# Nanobody mutations against a bacterial P-II protein

The target is a bacterial nitrogen regulatory protein of the P-II family.

Target sequence: MKRKLLTVITEQALERQLVQCIKAAGAHGYTITEARGEGQRGVRNADFDQGANIRVEVVCEANVAQQISEELHRRYFRDFAMVLYLSDVEVLRPEKF

Starting nanobody binder, numbered sequentially along the chain: QVKLQESGGGLVQPGESLTLSCAVSVRLGSSDIAGWYRQAPGKQREMVASIDDEGHAIYLDSVKGRFTVSRDNTKNTVKLQMNSLKPEDTAIYYCNADFFRRNRIDEYWGQGTQVTVSS

Predicted complex (target, then binder):
Amino acid sequence: MKRKLLTVITEQALERQLVQCIKAAGAHGYTITEARGEGQRGVRNADFDQGANIRVEVVCEANVAQQISEELHRRYFRDFAMVLYLSDVEVLRPEKF
Amino acid sequence: QVKLQESGGGLVQPGESLTLSCAVSVRLGSSDIAGWYRQAPGKQREMVASIDDEGHAIYLDSVKGRFTVSRDNTKNTVKLQMNSLKPEDTAIYYCNADFFRRNRIDEYWGQGTQVTVSS
């Protein structure tokens, strides 16, 4: 069964807000891992204070992934470093997603 | 320093309406986000609605079409109009404001107001 994987890489300060948007869109779950990296876009004041970043992954239906992406872009993209991307994935146990 | 004061909670019957109001002690700016969360006994706090300075709102799926969040930046108030209330809406409702700062969000919460919809 095909689903979307939404991946968000952003500042750890946004963790609560990301989780709330994910839950409000009706996603069944998410995974957060710590992340480090470098980029030159996405923040109004992007001094990479070398603060912690997170990688949030959501496997969900395409409409849910789209809704989350649009909400995060509208609310946080201009003020925080954030990278979002969608991947196609095949899930082996689709009833969980 | 920043204080949020909720009002408007109470006991109602199914199908009735309530308006919750939240007074915010400082001005909400153009990047700040305000909203309402709720927590029923034994459950985690969940976002019910949130709204940005341009009036774009996000709603929990189960309240869409019944609840409307609004924000008056001149009066520094955030309101939640709750129509067609159901027993499942029974919870403590909290006002929230997220103030955007460099590299952080300063989160403020009210003390909560009880909404009870009789079963």
């Amino acid at each position: 069964m095909k689903r979307k994987l939404l991946t968000v890489i952003t500042e750890q300060a946004l963790e609560r807000q990301l989780v709330q948007c994910i839950k409000a869109a009706g996603a069944h779950g998410y995974t957060i891992t710590e992340a480090r990296g470098e980029g030159q876009r996405g923040v109004r004041n992007a001094d990479f204070d070398q603060g912690a970043n997170i990688r949030v992954e959501v496997v969900c239906e395409a409409n849910v992934a789209q809704q989350i992406s649009e909400e995060l872009h509208r609310r946080y993209f201009r003020d925080f470093a954030m990278v979002l991307y969608l991947s196609d994935v095949e899930v082996l146990r689709p009833e969980k997603f | 320093q920043v204080k949020l004061q909720e009002s408007g909670g109470g006991l109602v019957q199914p199908g009735e309406s309530l308006t919750l109001s939240c007074a915010v002690s400082v001005r909400l700016g153009s990047s700040d986000i305000a909203g309402w969360y709720r927590q029923a006994p034994g459950k985690q706090r969940e976002m019910v609605a949130s709204i940005d300075d341009e009036g774009h709102a996000i709603y929990l799926d189960s309240v869409k079409g019944r609840f409307t969040v609004s924000r008056d930046n001149t009066k520094n108030t955030v309101k939640l109009q709750m129509n067609s209330l159901k027993p499942e809406d029974t919870a403590i409702y909290y006002c929230n404001a997220d103030f955007f700062r460099r590299n952080r969000i300063d989160e403020y919460w009210g003390q909560g107001t009880q909404v009870t919809v009789s079963s």

All structures and outcomes here are computed predictions, untested by experiment.

## CDR2 and CDR3

Trial 1 combines binder mutations S50G, I51L and R102Y. S50 hydrogen-bonds to target R75, I51 grazes it, and R102 rests on target N45. Keep, cut, or indifferent?

Prediction: Cut; binding worsens. No reliable pose emerges. Losing the serine hydroxyl may matter, but no mutation is isolated.

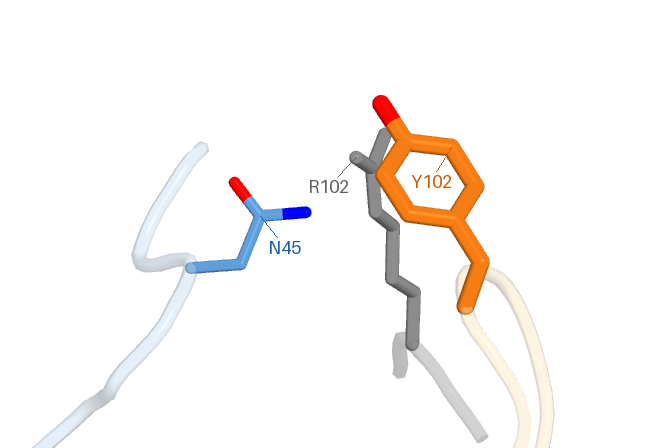
R102Y overlaid on the baseline pose near target N45, with old side chains gray, new ones orange and target residues blue. Only one of the repeated predictions is pictured each time, with dashes for its possible hydrogen bonds; a bond that most other predictions lack is treated as absent in the text.

Trial 2 makes S50I, D52L, F100Y and I105R. S50 bonds to target R75, D52 skims R74 and R75, F100 contacts Y76, D79 and F80, and I105 meets Q17 and F80. Which way does binding move?

Prediction: Downward, with no dependable pose. Removing a hydroxyl and putting charge against an aromatic ring are both possible costs.

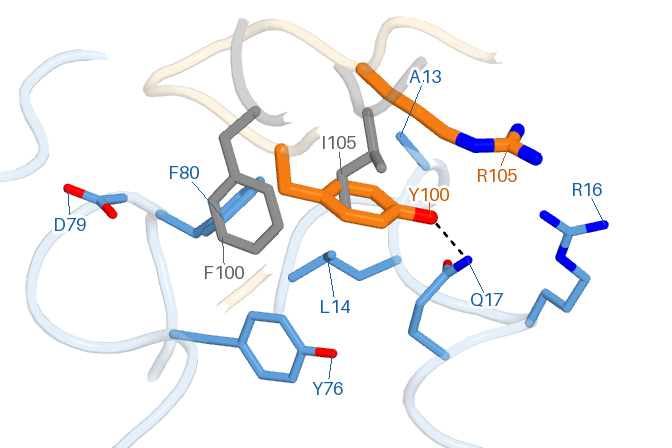
F100Y and I105R near target Q17, Y76, D79 and F80.

Trial 3 makes N103H in CDR3, where asparagine only brushes target E11, A13 and N45. Improvement or regression?

Prediction: An improvement, and the new baseline. H103 hydrogen-bonds to target E11, probably outweighing the lost bond between binder S30 and target R78.

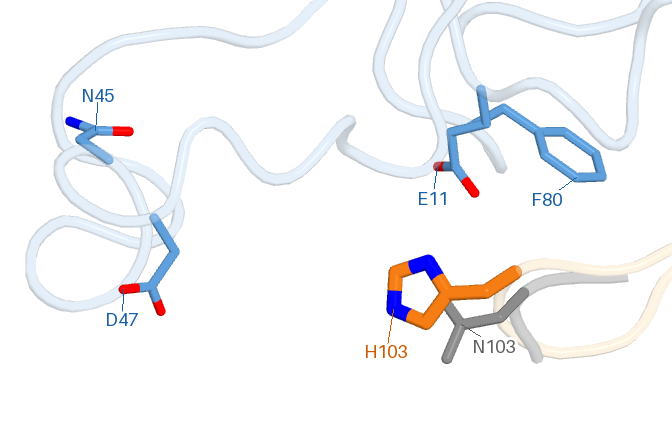
N103H near target E11 and N45.

Trial 4 makes F100P, replacing the ring against target Y76, D79 and F80. Should we worry about binding?

Prediction: Yes, it worsens, and the pose is uncertain. Proline probably constrains the loop and covers less of this patch.

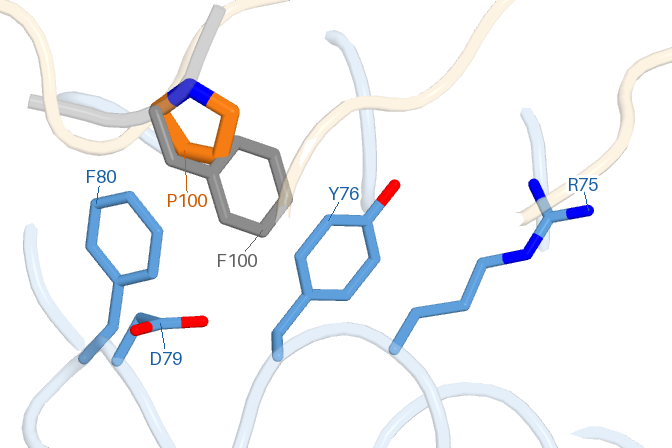
F100P overlaid on the baseline pose near target Y76, D79 and F80.

Trial 5 combines Y59Q, D98Y and F100Y. Y59 grazes target A24, D98 forms a salt bridge with R16 and a hydrogen bond with Q17, and F100 covers Y76, D79 and F80. True or false: modelled binding strengthens.

Prediction: False; it gets much weaker, without a credible pose. Replacing the acid at 98 with a bulky ring may contribute.

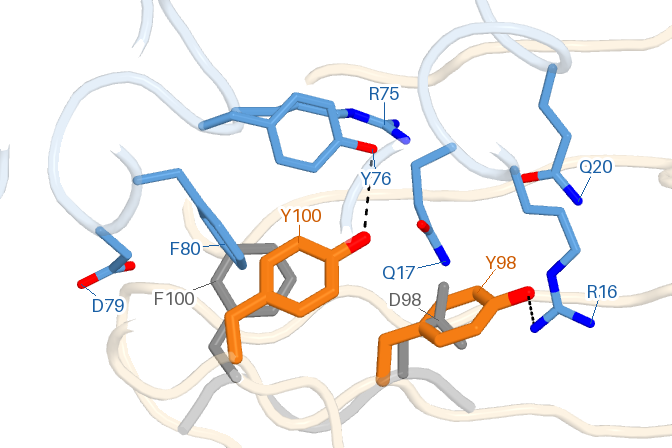
F100Y and D98Y near target R16, Q17, Y76 and F80.

Trial 6 makes I33L, D52V, I58D and Y59L. I33 leans on target R75 and I58 on E71 and R75, while D52 skims R74 and R75, and Y59 skims A24. Does predicted affinity fall?

Prediction: Yes, sharply, and no pose is trustworthy. One suspect is D58, which would put an acid beside target E71.

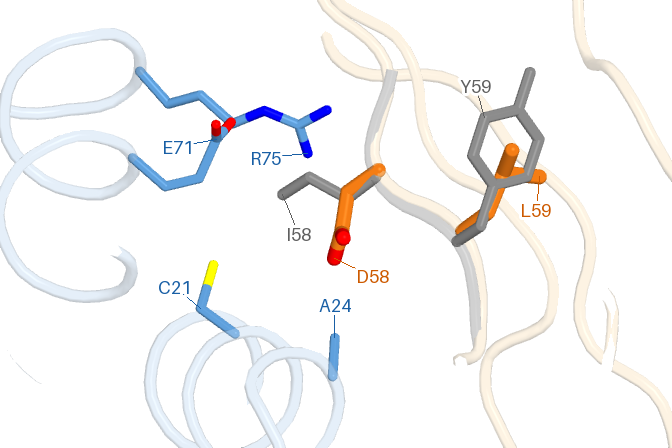
I58D and Y59L overlaid on the baseline pose near target A24, E71 and R75.

Trial 7 makes I58L, changing the CDR2 side chain against target E71 and R75. What is the call: keep, cut, or indifferent?

Prediction: Indifferent; binding is about flat, so I58 stays. Leucine retains both contacts and adds target A24, apparently a near-equivalent hydrophobic fit.

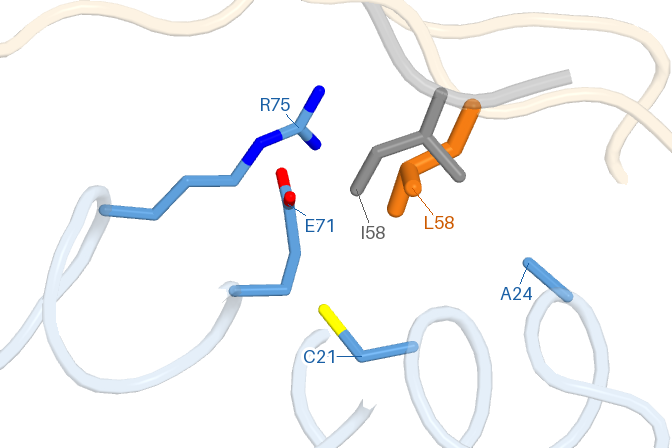
I58L near target A24, E71 and R75.

Trial 8 makes R104E, reversing a charge that lies at the fringe of target A13 and F80. In which direction does binding change?

Prediction: Neither, appreciably; R104 stays. E104 still grazes target F80. Binder H103 gains a backbone bond to target D79 while F100 loses target D79 and F80, changes that may cancel.

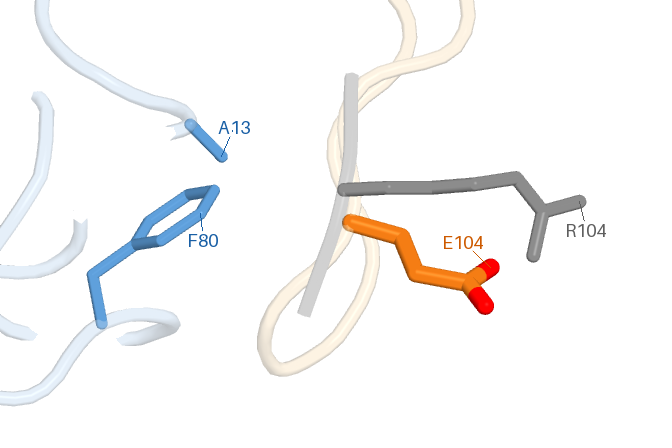
R104E near target A13 and F80.

Trial 9 combines S31D, H56K, F100W and E107D. S31 bonds to target D79, H56 contacts R74 and R75, F100 covers Y76, D79 and F80, and E107 pairs with R16 and bonds to Q17. Is this an improvement over the baseline?

Prediction: No, a large regression, with no reliable pose. Like charges may repel: D31 against target D79, and K56 against the target arginines.

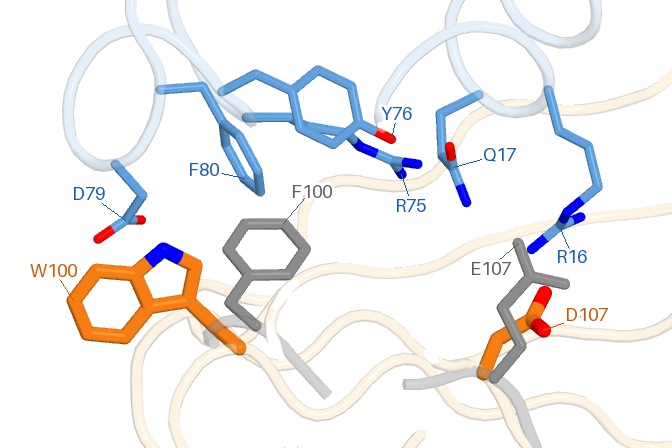
F100W and E107D overlaid on the baseline pose near target R16, Q17, Y76 and F80.

Trial 10 makes D52K, at a residue only lightly touching target R74 and R75. Might this harm binding?

Prediction: Yes, binding worsens and the pose is unresolved. The aspartate may complement those arginines or support CDR2's shape, despite its sparse contacts.

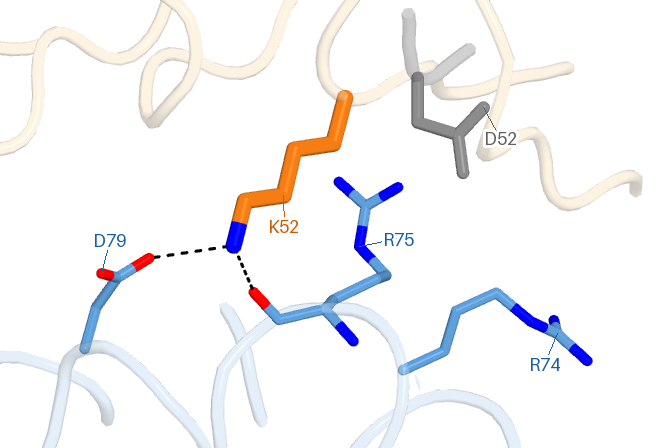
D52K near target R74 and R75.

Trial 11 makes F100W, R104N and E107D. F100 sits on target Y76, D79 and F80, R104 skims A13 and F80, and E107 engages R16 and Q17. True or false: modelled binding improves.

Prediction: False; it weakens, without a dependable pose. Tryptophan may crowd the patch, or the shorter acid may reach target R16 poorly.

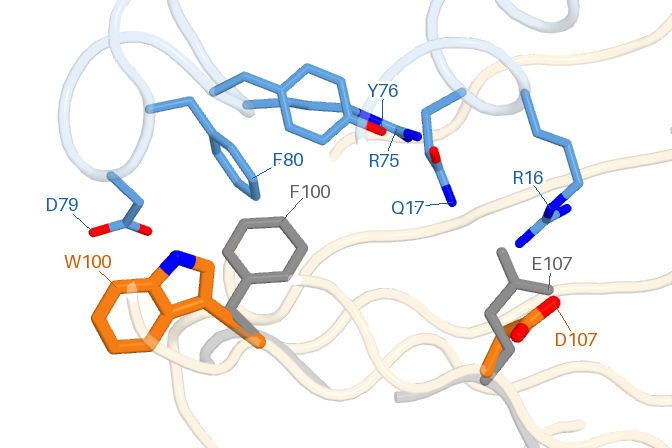
F100W and E107D near target R16, Q17, Y76 and F80.

## The helical face and neighboring loops

Trial 12 makes I58F, where isoleucine lies against target E71 and R75. Does this reduce predicted affinity?

Prediction: No, it raises it, and F58 joins the baseline. The ring contacts target C21, A25, Q67 and E71. Binder M47 and L60 now meet target A24, and binder D61 bonds to its backbone. The larger side chain probably bridges two helices and helps seat the framework.

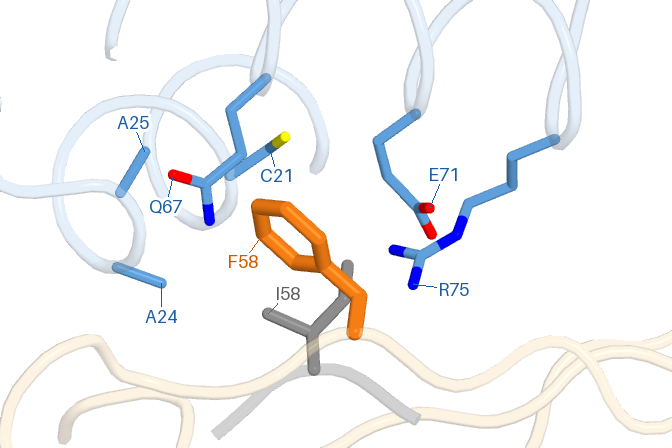
I58F among target C21, A25, Q67 and E71.

Trial 13 combines S31V, D98E and H103Y. S31 bonds to target D79, D98 now only grazes Q17, and H103 bonds to E11 and touches target Q50. Keep or cut?

Prediction: Keep; binding improves, and all three carry forward. E98 pairs with target R16 and bonds to Q17, Y103 retains only Q50, and V31 has no steady partner. Binder E54 gains a salt bridge to target R78. Glutamate's longer reach may help, though credit cannot be divided.

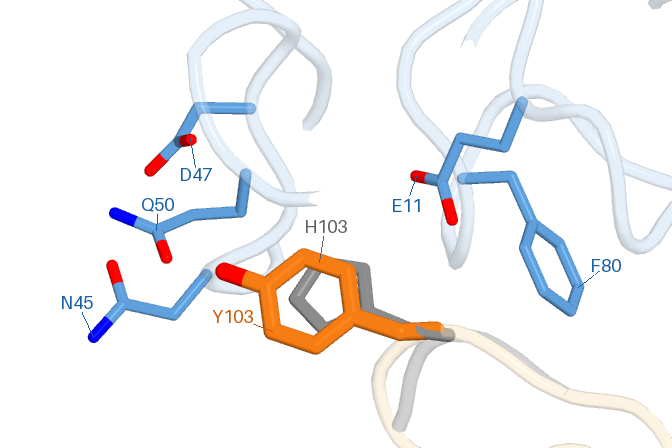
H103Y near target E11 and Q50.

Trial 14 makes S50T, F100I, R101H and Y103G. S50 bonds to target R75, F100 covers Y76, D79 and F80, R101 brushes F80, and Y103 touches target Q50. Does binding go up or down?

Prediction: Up; all four enter the baseline. T50 retains the R75 bond, I100 contacts target Y76 and D79, H101 skims D79 and F80, and G103 bonds backbone to backbone with D79. Binder I33 and I105 gain target Y76, although the E54 and E98 salt bridges disappear. Smaller side chains may let CDR3 settle closer.

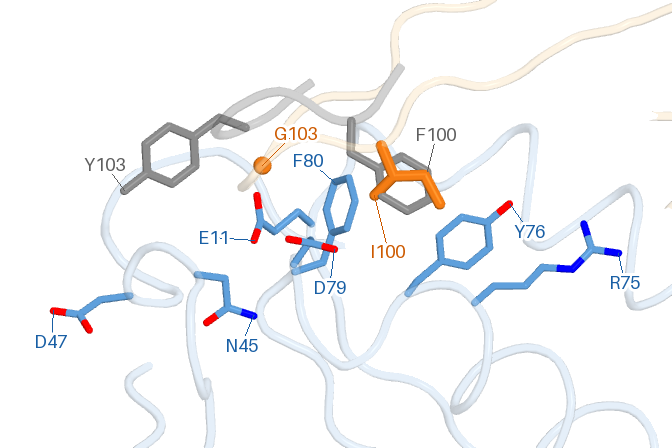
F100I and Y103G near target Y76, D79 and F80.

Trial 15 combines I33L, F58S and Y59F. I33 contacts target R75 and Y76, F58 meets C21, Q67 and E71, and Y59 grazes A24. Improvement or regression?

Prediction: A large regression. L33 retains only R75, S58 merely hydrogen-bonds to E71, and F59 has no steady contact. Binder L60 and D61 release target A24. Lost packing probably outweighs E98's restored bonds to target R16 and Q17.

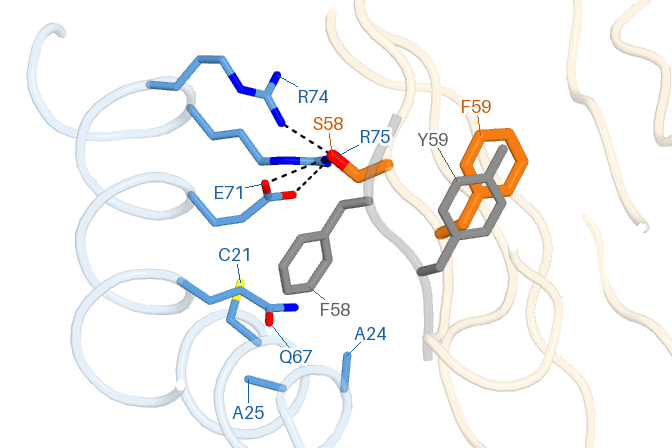
F58S and Y59F near target C21, A24, Q67 and E71.

Trial 16 makes F58I, E98D and R104N. F58 rests on target C21, Q67 and E71, E98 now bonds to Y76, and R104 skims F80. Is there cause for concern?

Prediction: Yes, binding worsens. The pose shifts: I58 meets target E70, E71 and R74, D98 pairs with R75, and N104 loses contact. This fits the ring at 58 acting as an anchor, without isolating it.

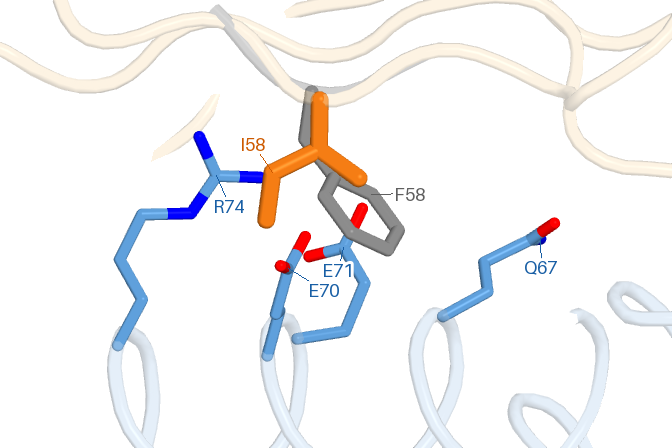
F58I near target E70, E71 and R74, with the old binder overlaid on the new pose.

Trial 17 makes D52T, where aspartate just grazes target R74. True or false: modelled binding strengthens.

Prediction: False; it becomes much weaker. The binder docks differently, with T52 against target Q20. The old contact does not explain so large an effect; a role in charge balance or loop shape is plausible.

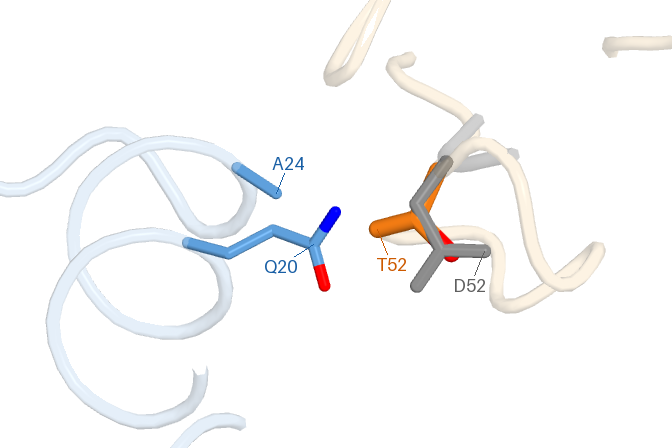
D52T near target Q20 and A24, with the old binder overlaid on the new pose.

Trial 18 makes I105L, where isoleucine nestles among target L14, Q17, Y76 and F80. Does predicted affinity drop?

Prediction: No, it is about unchanged, and I105 stays. Leucine retains only Q17 and Y76, suggesting some tolerance in hydrophobic shape.

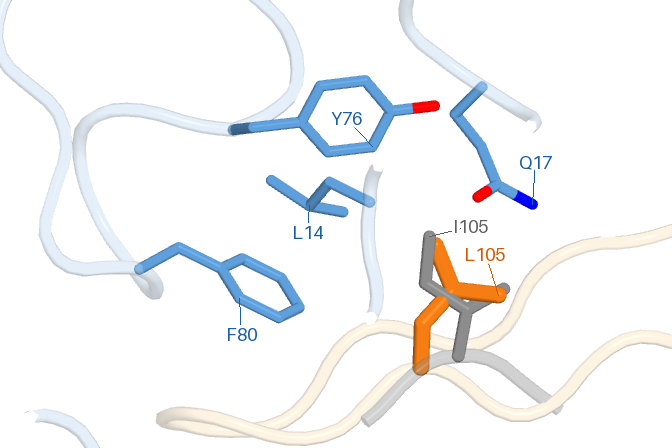
I105L among target L14, Q17, Y76 and F80.

Trial 19 combines T50D, E98S, G103W and E107Q. These binder positions hydrogen-bond to target R75, Y76 and D79 and form a salt bridge with R16, respectively. Keep, cut, or indifferent?

Prediction: Cut; binding worsens greatly, and no convincing pose remains. Four polar links are put at risk together, so no single cause stands out.

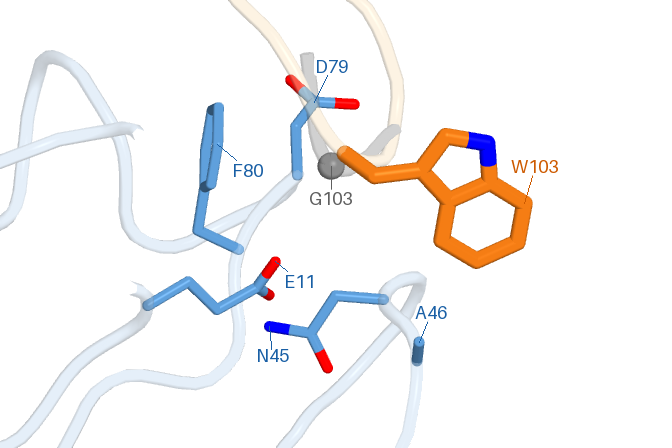
G103W overlaid on the baseline pose near target D79 and F80.

## What the target favors

The best design comes from trial 14 and is predicted to bind far better than the start, with a confidently modelled interface. It carries S31V, S50T, I58F, D98E, F100I, R101H and N103G.

Final sequence: QVKLQESGGGLVQPGESLTLSCAVSVRLGSVDIAGWYRQAPGKQREMVATIDDEGHAFYLDSVKGRFTVSRDNTKNTVKLQMNSLKPEDTAIYYCNAEFIHRGRIDEYWGQGTQVTVSS

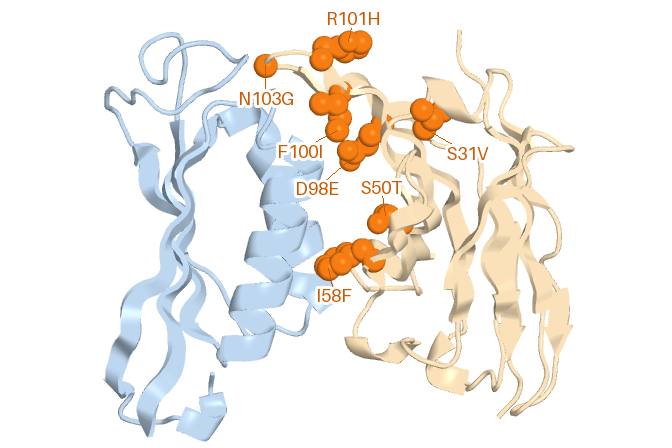
The final complex, with the target pale blue, the binder pale orange and changed side chains as orange spheres.

The predictions favor phenylalanine at binder 58, between target C21, Q67 and E71, with framework M47, L60 and D61 meeting target A24. They favor hydrophobic side chains at binder 33, 100 and 105 around target Y76, a small hydroxyl at 50 for target R75, and aspartate at 52.

With less certainty, because these positions changed in groups, they favor glutamate at 98 near target Y76 and at 107 for target R16, and glycine at 103 against the backbone of target D79.

The predictions most directly discourage lysine or threonine at 52 and proline at 100. Small polar residues at 58 and tyrosine or tryptophan at 100 also fare poorly, though only ever alongside other mutations.